The target is a bacterial KOW domain-containing protein: MMELGTIVMVDHPRHPFNGSVGKVVGRRGNRTPDDMWILIYFASKMRSYLVPESILSVQTSGSAPDDKALH

The starting antibody Fv, numbered sequentially along each chain, is: VH: EVQLVESGGSVVQPGRALRLSCAASGITLSEYEMYWVRQAPGKGLEWLGVIRVRRGNTYYADSVKGRFTISRDNSKNTLYLQMNSLRIEDTAVYYCAKETDDFWAFTPALDVWGQGTTVTVSS VL: QSVLTQPRSVSGSPGQSVTISCTGTSSDVGRYNYVSWYQQHPGKAPKFMIYDVSKRASGVPDRFSGSKSGNTASLIISGLQAEDEADYYCSSSASSSPIVFGGGTQLTVL

A model of the two together, with the target as the first chain:
């Protein structure tokens, strides 16, 4: 389960947002019993989108994500 | 055109093992959630398990947990179902299926199915 | 512990409309748009028809539609044709599994 404020990257080769980095700002129920809909704010898009937890990679605090994904 | 072709179904005795294959064409199999579903003769559909895209985590129905294992070989674009400790009630047609291409779907939905392979477990 | 309940059979005449119900609980049908529908002709694999309650799969005629009210989802088939004679399964994501199927409904076209 991801905490609010966690920095995450979309990690799904077919997803339009693959490689994009954003911040967890909410949760919106389950896609499946083992997979939650996570609300992610993407600064590069100035919007929040729902993404399944199962396709998110947590970025470690203090780690530099791909700068292209943030810009 | 996306195609899934199951193979490996046969007649086996209870307690034996069997491996089913699902060869995919028209897609890169590792880029999709892939599912196994079975249908006993004259019965409905029963979900068996799924393999996830990101890390290949697997999740199974209670009826087969601990006996069945899903895996894939990306170099062969092939999904597998290893079935151990087979029981008479495992007699069924076994299907593989892929998740929909709609990234915004709220539910796991199975848009392409193979034609199935038949497993008969009998003494 | 969700069970999706479908009628065992329904029937209709060519040109009529029929409704196939799929009843569950708030956790599998009511709260979220998890319901999908599949058509299966004898000896064939299931065919993907409807997902997210009401979205038609590619190539599915618009005489097939889906809806939901409370904890019951419905597949509506209008302008019934002979080739619609098949088994129909609903599915949803449930508290115990990513996919659970209903028991299936045999549609007969008379």
């Amino acid at each position: 389960m991801m905490e609010l404020g966690t920095i995450v990257m979309v990690d799904h080769p077919r997803h339009p947002f693959n490689g994009s980095v954003g911040k967890v700002v909410g949760r919106r129920g389950n896609r499946t019993p083992d997979d939650m809909w996570i609300l992610i704010y993407f600064a590069s898009k100035m919007r929040s989108y729902l993404v399944p937890e199962s396709i998110l990679s947590v970025q470690t605090s203090g780690s530099a994500p791909d700068d292209k994904a943030l810009h | 055109e996306v195609q899934l072709v199951e193979s490996g179904g046969s007649v086996v005795q209870p307690g034996r093992a069997l491996r089913l294959s699902c060869a995919a064409s028209g897609i890169t199999l590792s880029e999709y959630e892939m599912y196994w579903v079975r249908q006993a003769p004259g019965k409905g559909l029963e979900w068996l398990g799924v393999i996830r895209v990101r890390r290949g985590n697997t999740y199974y129905a209670d009826s087969v947990k601990g006996r069945f294992t899903i895996s894939r070989d990306n170099s062969k674009n092939t999904l597998y179902l290893q079935m151990n400790s087979l029981r008479i009630e495992d007699t069924a047609v076994y299907y593989c299926a892929k998740e929909t291409d709609d990234f915004w779907a709220f539910t796991p939905a199975l848009d392409v199915w193979g034609q199935g392979t038949t497993v008969t477990v009998s003494s | 512990q969700s069970v999706l309940t479908q009628p065992r059979s329904v029937s209709g005449s060519p040109g009529q409309s029929v409704t196939i119900s799929c009843t569950g609980t708030s956790s599998d049908v009511g709260r979220y748009n998890y319901v999908s529908w599949y058509q299966q002709h004898p000896g064939k694999a299931p065919k993907f028809m409807i997902y997210d309650v009401s979205k038609r799969a590619s190539g599915v005629p618009d005489r097939f539609s889906g809806s939901k009210s409370g904890n019951t989802a419905s597949l509506i088939i209008s302008g019934l044709q002979a080739e619609d004679e098949a088994d129909y399964y609903c599915s949803s994501s449930a508290s115990s599994s990513p996919i659970v199927f209903g028991g299936g409904t045999q549609l007969t076209v008379l």

All structures and changes in binding described here are predictions, not measurements.

## Variant 1

This variant has leucine in place of heavy-chain Arg54, which lies against target Asp11 and Ile55 and hydrogen-bonds to Ser57 and the Leu56 backbone. It is predicted to match the starting design, which remains the running best. Leucine rests on target Asp11, Ser54, Ile55 and Leu56, while heavy-chain Arg55 takes over the backbone bond, perhaps compensating.

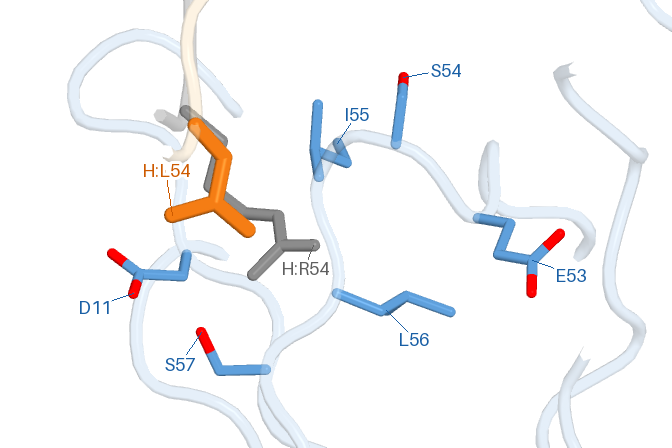
Leucine (orange) in place of heavy-chain Arg54 (gray), with target Asp11 and Ile55 (blue). Each close-up shows one of several predicted models, with close polar atoms joined by dashes; some don't hold up in repeat predictions, and the text doesn't count them.

## Variant 2

Arginine stands in place of heavy-chain Tyr59, which contacts target Asp34, and valine in place of heavy-chain Thr107, which has no stable contact. Predicted binding is far stronger, and this becomes the running best. Arg59 adds a salt bridge to Asp34, while Val107 only grazes target Arg31. Charge pairing is a plausible cause, although the two contributions are not separated.

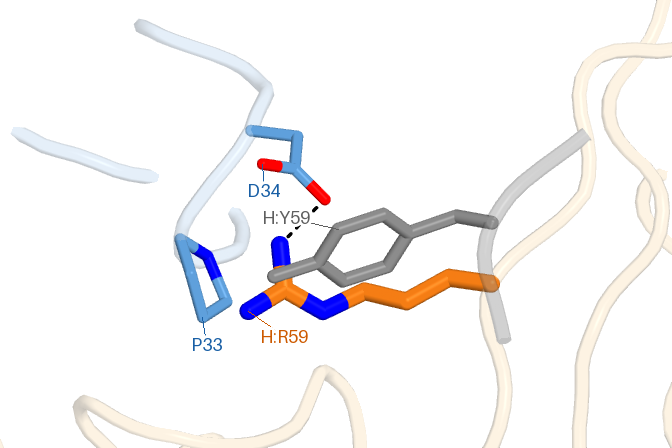
Arginine in place of heavy-chain Tyr59, with target Pro33 and Asp34.

## Variant 3

Serine comes in place of heavy-chain Glu33, which pairs with target Arg31 near Asp35. The light chain takes tyrosine in place of Ser95, which skims target Pro33, and valine in place of Pro98, which meets target Thr32. Computed binding is much worse than in the running best. No reliable arrangement of the complex emerges, so blaming the missing salt bridge is conjecture.

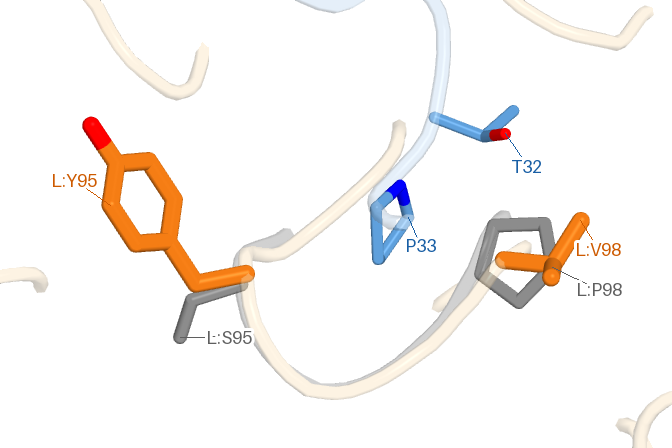
Valine and tyrosine in place of light-chain Pro98 and Ser95, with target Thr32 and Pro33.

## Variant 4

Leucine is tried in place of heavy-chain Arg59, the salt-bridge partner of target Asp34. Predicted affinity falls sharply, and the binder cannot be placed with confidence. Because leucine cannot pair with a carboxylate, this lone replacement suggests that the bridge matters.

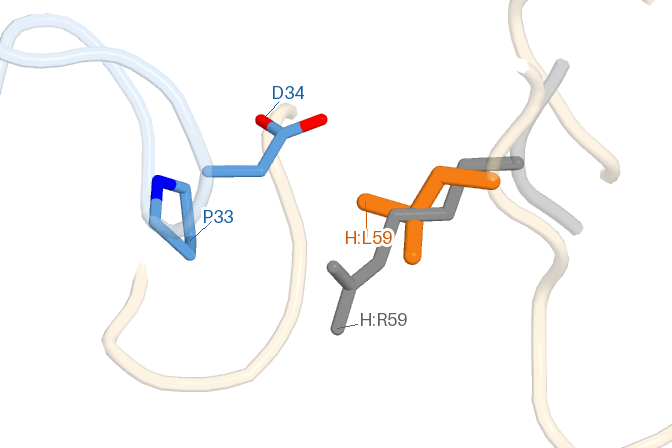
Leucine in place of heavy-chain Arg59, with target Pro33 and Asp34.

## Variant 5

The heavy chain takes isoleucine in place of Asp101, leucine in place of Phe103 and lysine in place of Pro108. On the target, the aspartate pairs with Arg14, the phenylalanine covers His12 and Arg14 through Pro16, and the proline meets Arg31 and Thr32. The combination seems highly unfavorable to predicted binding. The resulting geometry is too uncertain to single out a cause.

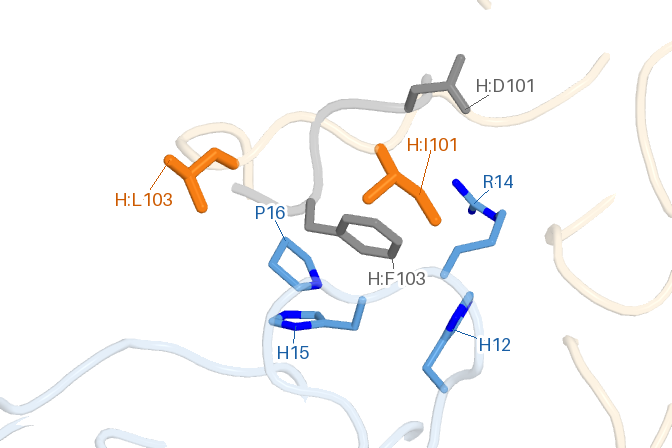
Leucine and isoleucine in place of heavy-chain Phe103 and Asp101, overlaid on the earlier pose with target Arg14 and His15.

## Variant 6

Tyrosine stands in place of heavy-chain Arg52, which pairs with target Asp34, and valine in place of heavy-chain Pro108, which adjoins target Arg31 and Thr32. This binder is predicted to underperform the running best by a wide margin. Both new residues scarcely reach those partners, and target Arg31 trades heavy-chain Glu33 for Glu99. Lost charge pairing and looser packing may both contribute.

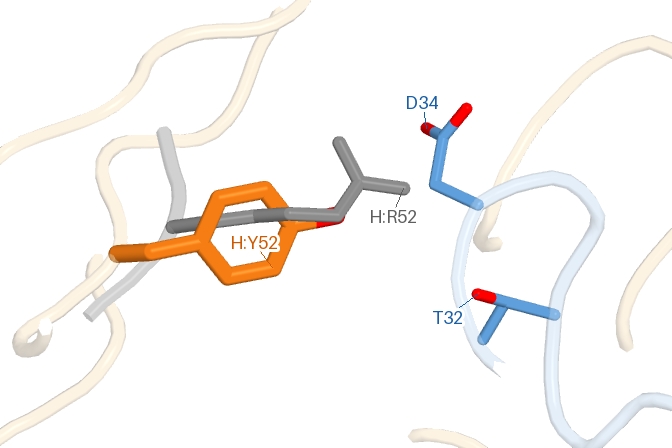
Tyrosine in place of heavy-chain Arg52, with target Thr32 and Asp34.

## Variant 7

Leucine appears in place of both heavy-chain Arg54, now paired with target Asp11, and heavy-chain Phe103, which covers the target's His12–Pro16 loop. Asparagine comes in place of light-chain Tyr32, which lacks a lasting contact. The modelled bond with the target is stronger, and all three replacements are carried forward.

Leu54 contacts target Asp11 and Ile55, Leu103 meets target Arg14 and His15, and Asn32 brushes target Asn30. Heavy-chain Glu99 gains a salt bridge to target Arg31, and heavy-chain Arg52 a hydrogen bond to target Thr32, while heavy-chain Asp101 exchanges its bridge to target Arg14 for a backbone hydrogen bond. The benefit may be indirect and cannot be assigned to one replacement.

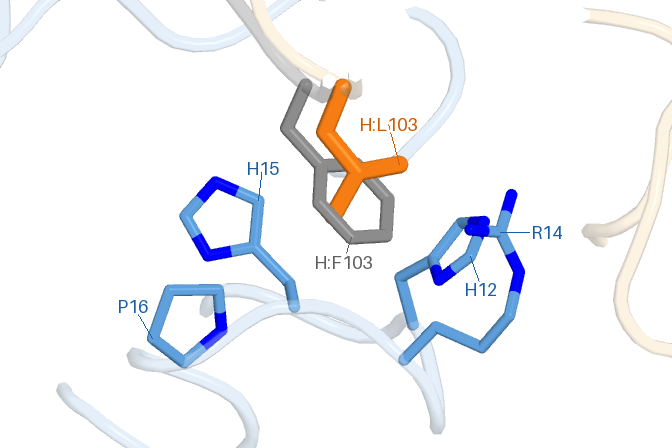
Leucine in place of heavy-chain Phe103, with target His12, Arg14, His15 and Pro16.

## Variant 8

Glutamine is tried in place of heavy-chain Glu99, which bridges to target Arg14 and Arg31. Predicted binding is far worse. Glutamine holds no persistent contact despite its similar size, implying that these arginines need the negative charge.

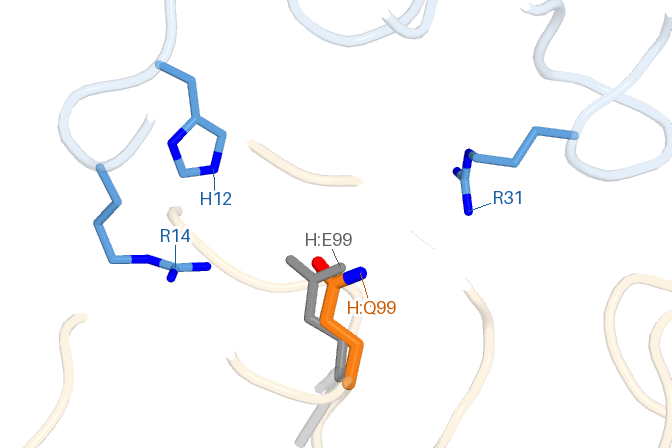
Glutamine in place of heavy-chain Glu99, with target Arg14 and Arg31.

## Variant 9

The heavy chain takes valine in place of Glu31, which contacts target Pro13 and Arg14, and tyrosine in place of Arg52, which bonds to target Thr32 and Asp34. Tyrosine also comes in place of light-chain Ser93, which hydrogen-bonds to the target's Arg31 backbone. Computed affinity drops steeply. Val31 preserves its position's contacts and Tyr93 lies against target Asn30, Thr32 and Pro33, but the polar bonds from positions 52 and 93 disappear, which may explain the decline.

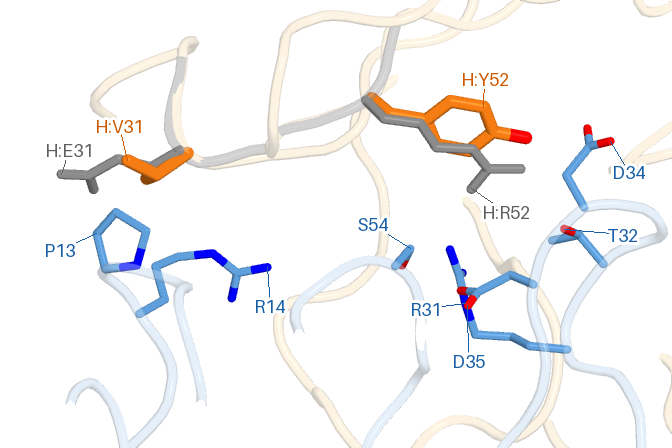
Valine and tyrosine in place of heavy-chain Glu31 and Arg52, with target Pro13, Arg14, Thr32 and Asp34.

## Variant 10

Isoleucine stands in place of heavy-chain Tyr32, which rests on target Arg14, and tyrosine in place of light-chain Ser97, which grazes target Pro33. The pair appears strongly unfavorable to modelled binding. Both contacts persist, but target Arg14 loses its bridge to heavy-chain Glu99 and its backbone hydrogen bonds with heavy-chain Glu31 and Asp101. A restored Asp101 salt bridge apparently fails to compensate.

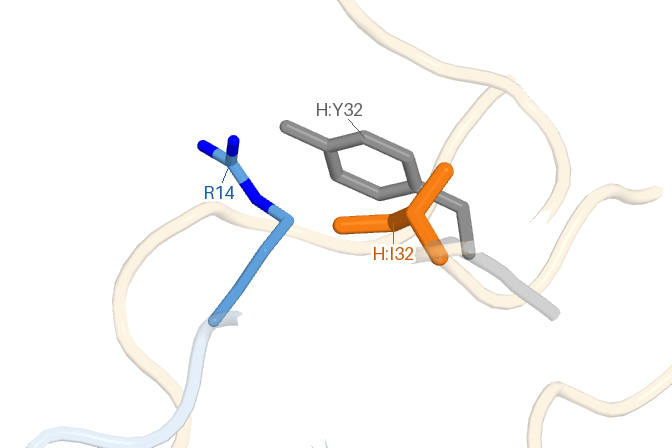
Isoleucine in place of heavy-chain Tyr32, with target Arg14.

## Variant 11

The heavy chain takes lysine in place of both Arg59 and Leu103, and serine in place of Thr100. On the target, the arginine pairs with Asp34, the leucine meets Arg14 and His15, and the threonine skims Arg14. This binder is expected to fall far short of the running best. Its placement is unresolved, so contacts offer no explanation.

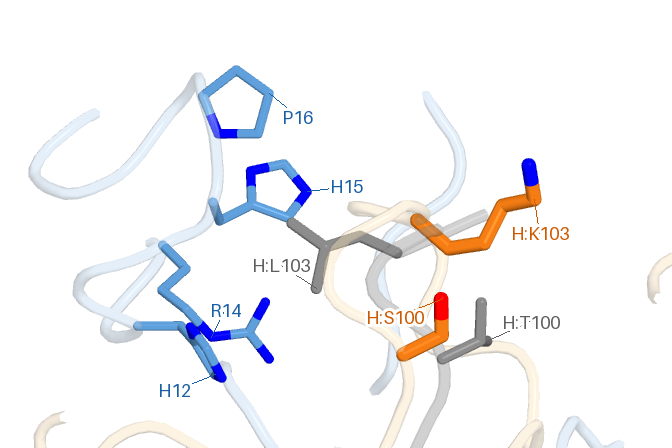
Lysine and serine in place of heavy-chain Leu103 and Thr100, with target Arg14 and His15.

## Variant 12

Valine comes in place of heavy-chain Leu54, which contacts target Asp11 and Ile55, and serine in place of heavy-chain Val107, which brushes target Arg31. The predicted bond is much weaker. Those contacts survive, but Arg31 loses its bridge to heavy-chain Glu99 and its packing with heavy-chain Pro108. Val107 may help position these neighbors.

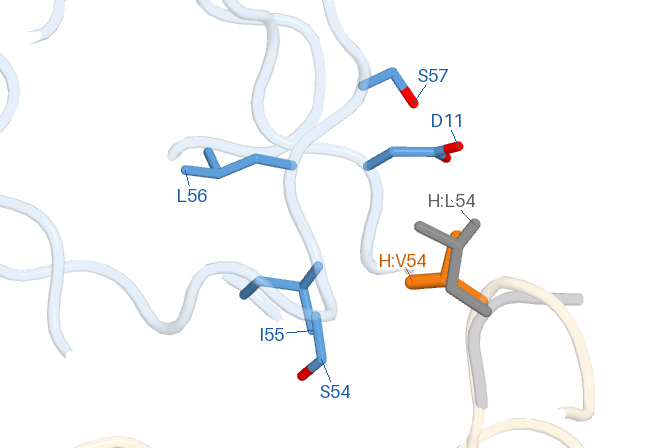
Valine in place of heavy-chain Leu54, with target Asp11 and Ile55.

## Variant 13

Alanine stands in place of heavy-chain Val107 and asparagine in place of light-chain Ser95, which lightly touch target Arg31 and Pro33, respectively. Computed binding is worse. The faint contacts remain, yet Arg31 again parts from heavy-chain Glu99 and Pro108. The recurrence suggests a supporting role for valine, though no variant isolates it.

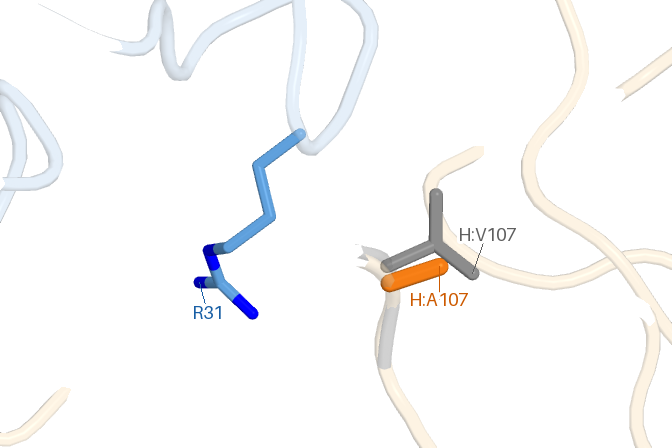
Alanine in place of heavy-chain Val107, with target Arg31.

## Variant 14

The heavy chain takes alanine in place of both Glu33 and Leu54, and tryptophan in place of Phe106. On the target, the glutamate pairs with Arg31, the leucine meets Asp11 and Ile55, and the phenylalanine lies against Trp37. Predicted affinity moves far downward. Tryptophan keeps target Trp37 and reaches Leu50, but the alanines make little or no contact, and heavy-chain Glu99 loses its bridge to target Arg14. These losses probably outweigh any added packing.

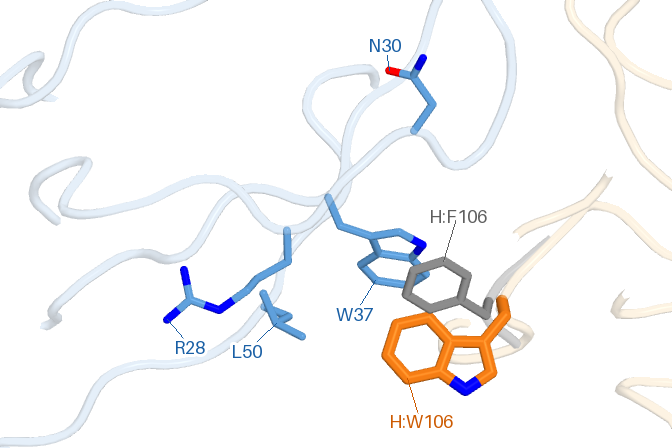
Tryptophan in place of heavy-chain Phe106, with target Trp37 and Leu50.

## Variant 15

Leucine is tried in place of light-chain Pro98, which sits against target Thr32. The replacement seems favorable to predicted binding and joins the running best. Leucine still meets Thr32, while light-chain Ser93 loses its hydrogen bond to target Arg31. A snugger nonpolar fit is possible, but the contacts do not explain the gain.

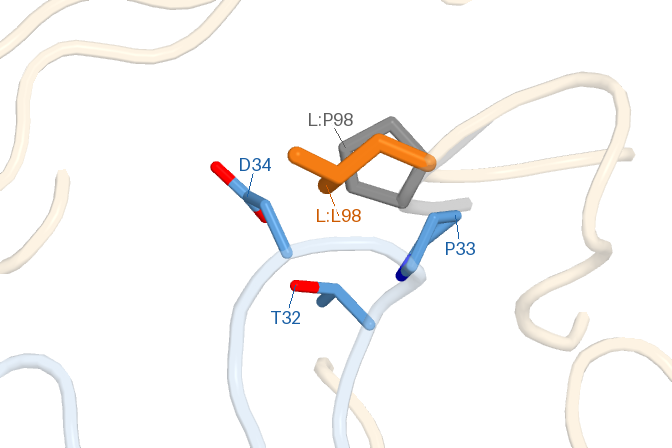
Leucine in place of light-chain Pro98, with target Thr32, Pro33 and Asp34.

## Variant 16

The heavy chain takes phenylalanine in place of Glu33, which pairs with target Arg31, and threonine in place of Leu103, which meets target Arg14 and His15. Tyrosine comes in place of light-chain Leu98, beside target Thr32. This binder is predicted to underperform the running best severely. No dependable complex emerges, leaving lost charge and aromatic crowding as guesses.

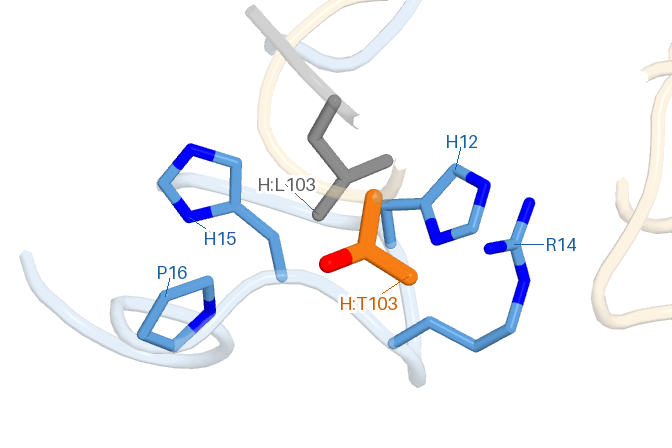
Threonine in place of heavy-chain Leu103, with target Arg14 and His15.

## Variant 17

Lysine alone comes in place of heavy-chain Leu103, which contacts target Arg14 and His15. The modelled bond is far weaker. Lysine keeps both contacts and adds target Pro16, but heavy-chain Glu31 loses its hydrogen bond to target Arg14, and heavy-chain Arg52 its bridge to target Asp34. Positive charge beside Arg14 probably unsettles the interface, and could also account for variant 11.

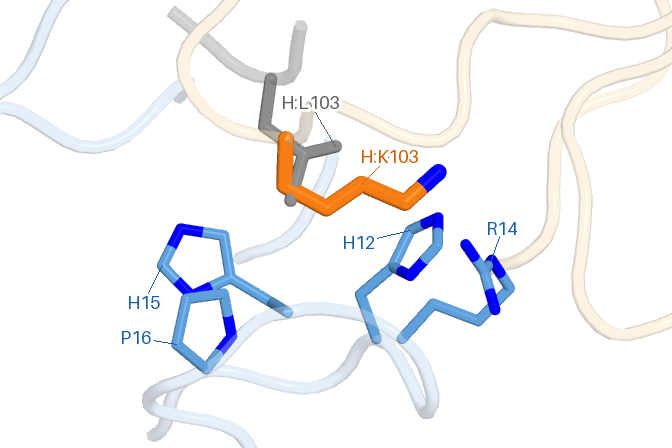
Lysine in place of heavy-chain Leu103, with target Arg14, His15 and Pro16.

## What the predictions favor

The best design is variant 15, with a confidently modelled interface and far better predicted binding than the start. It carries heavy-chain Leu54, Arg59, Leu103 and Val107 with light-chain Asn32 and Leu98: VH: EVQLVESGGSVVQPGRALRLSCAASGITLSEYEMYWVRQAPGKGLEWLGVIRVLRGNTRYADSVKGRFTISRDNSKNTLYLQMNSLRIEDTAVYYCAKETDDLWAFVPALDVWGQGTTVTVSS VL: QSVLTQPRSVSGSPGQSVTISCTGTSSDVGRNNYVSWYQQHPGKAPKFMIYDVSKRASGVPDRFSGSKSGNTASLIISGLQAEDEADYYCSSSASSSLIVFGGGTQLTVL

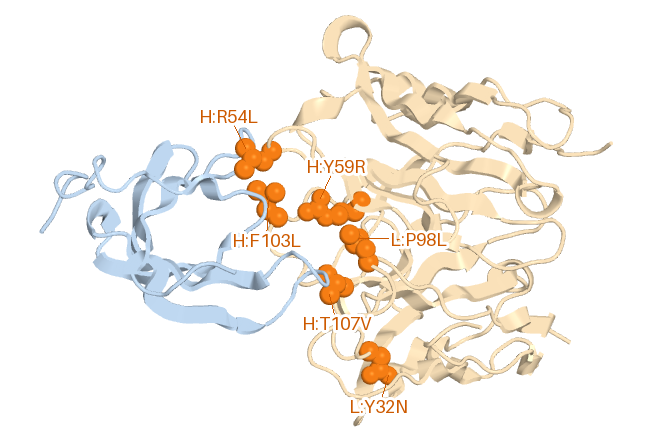
The final complex, with the target pale blue, the binder pale orange and the changed side chains as orange spheres.

The predictions chiefly favor complementary charges. Heavy-chain Glu99 engages target Arg14 and Arg31, with heavy-chain Glu33 sharing the latter, and heavy-chain Arg52 and Arg59 face target Asp34. Single replacements support the charges at 99 and 59, whereas the evidence for 33 and 52 comes from combinations.

Around these pairs, the favored side chains are nonpolar or aromatic: heavy-chain Tyr32 and Leu103 against target Arg14, heavy-chain Phe106 against target Trp37, heavy-chain Val107 and Pro108 near target Arg31, and light-chain Leu98 against target Thr32. Heavy-chain position 54 accepts arginine or leucine. The predictions argue against neutralizing the central salt bridges, placing positive charge at heavy-chain position 103 and, less certainly, shrinking heavy-chain Val107.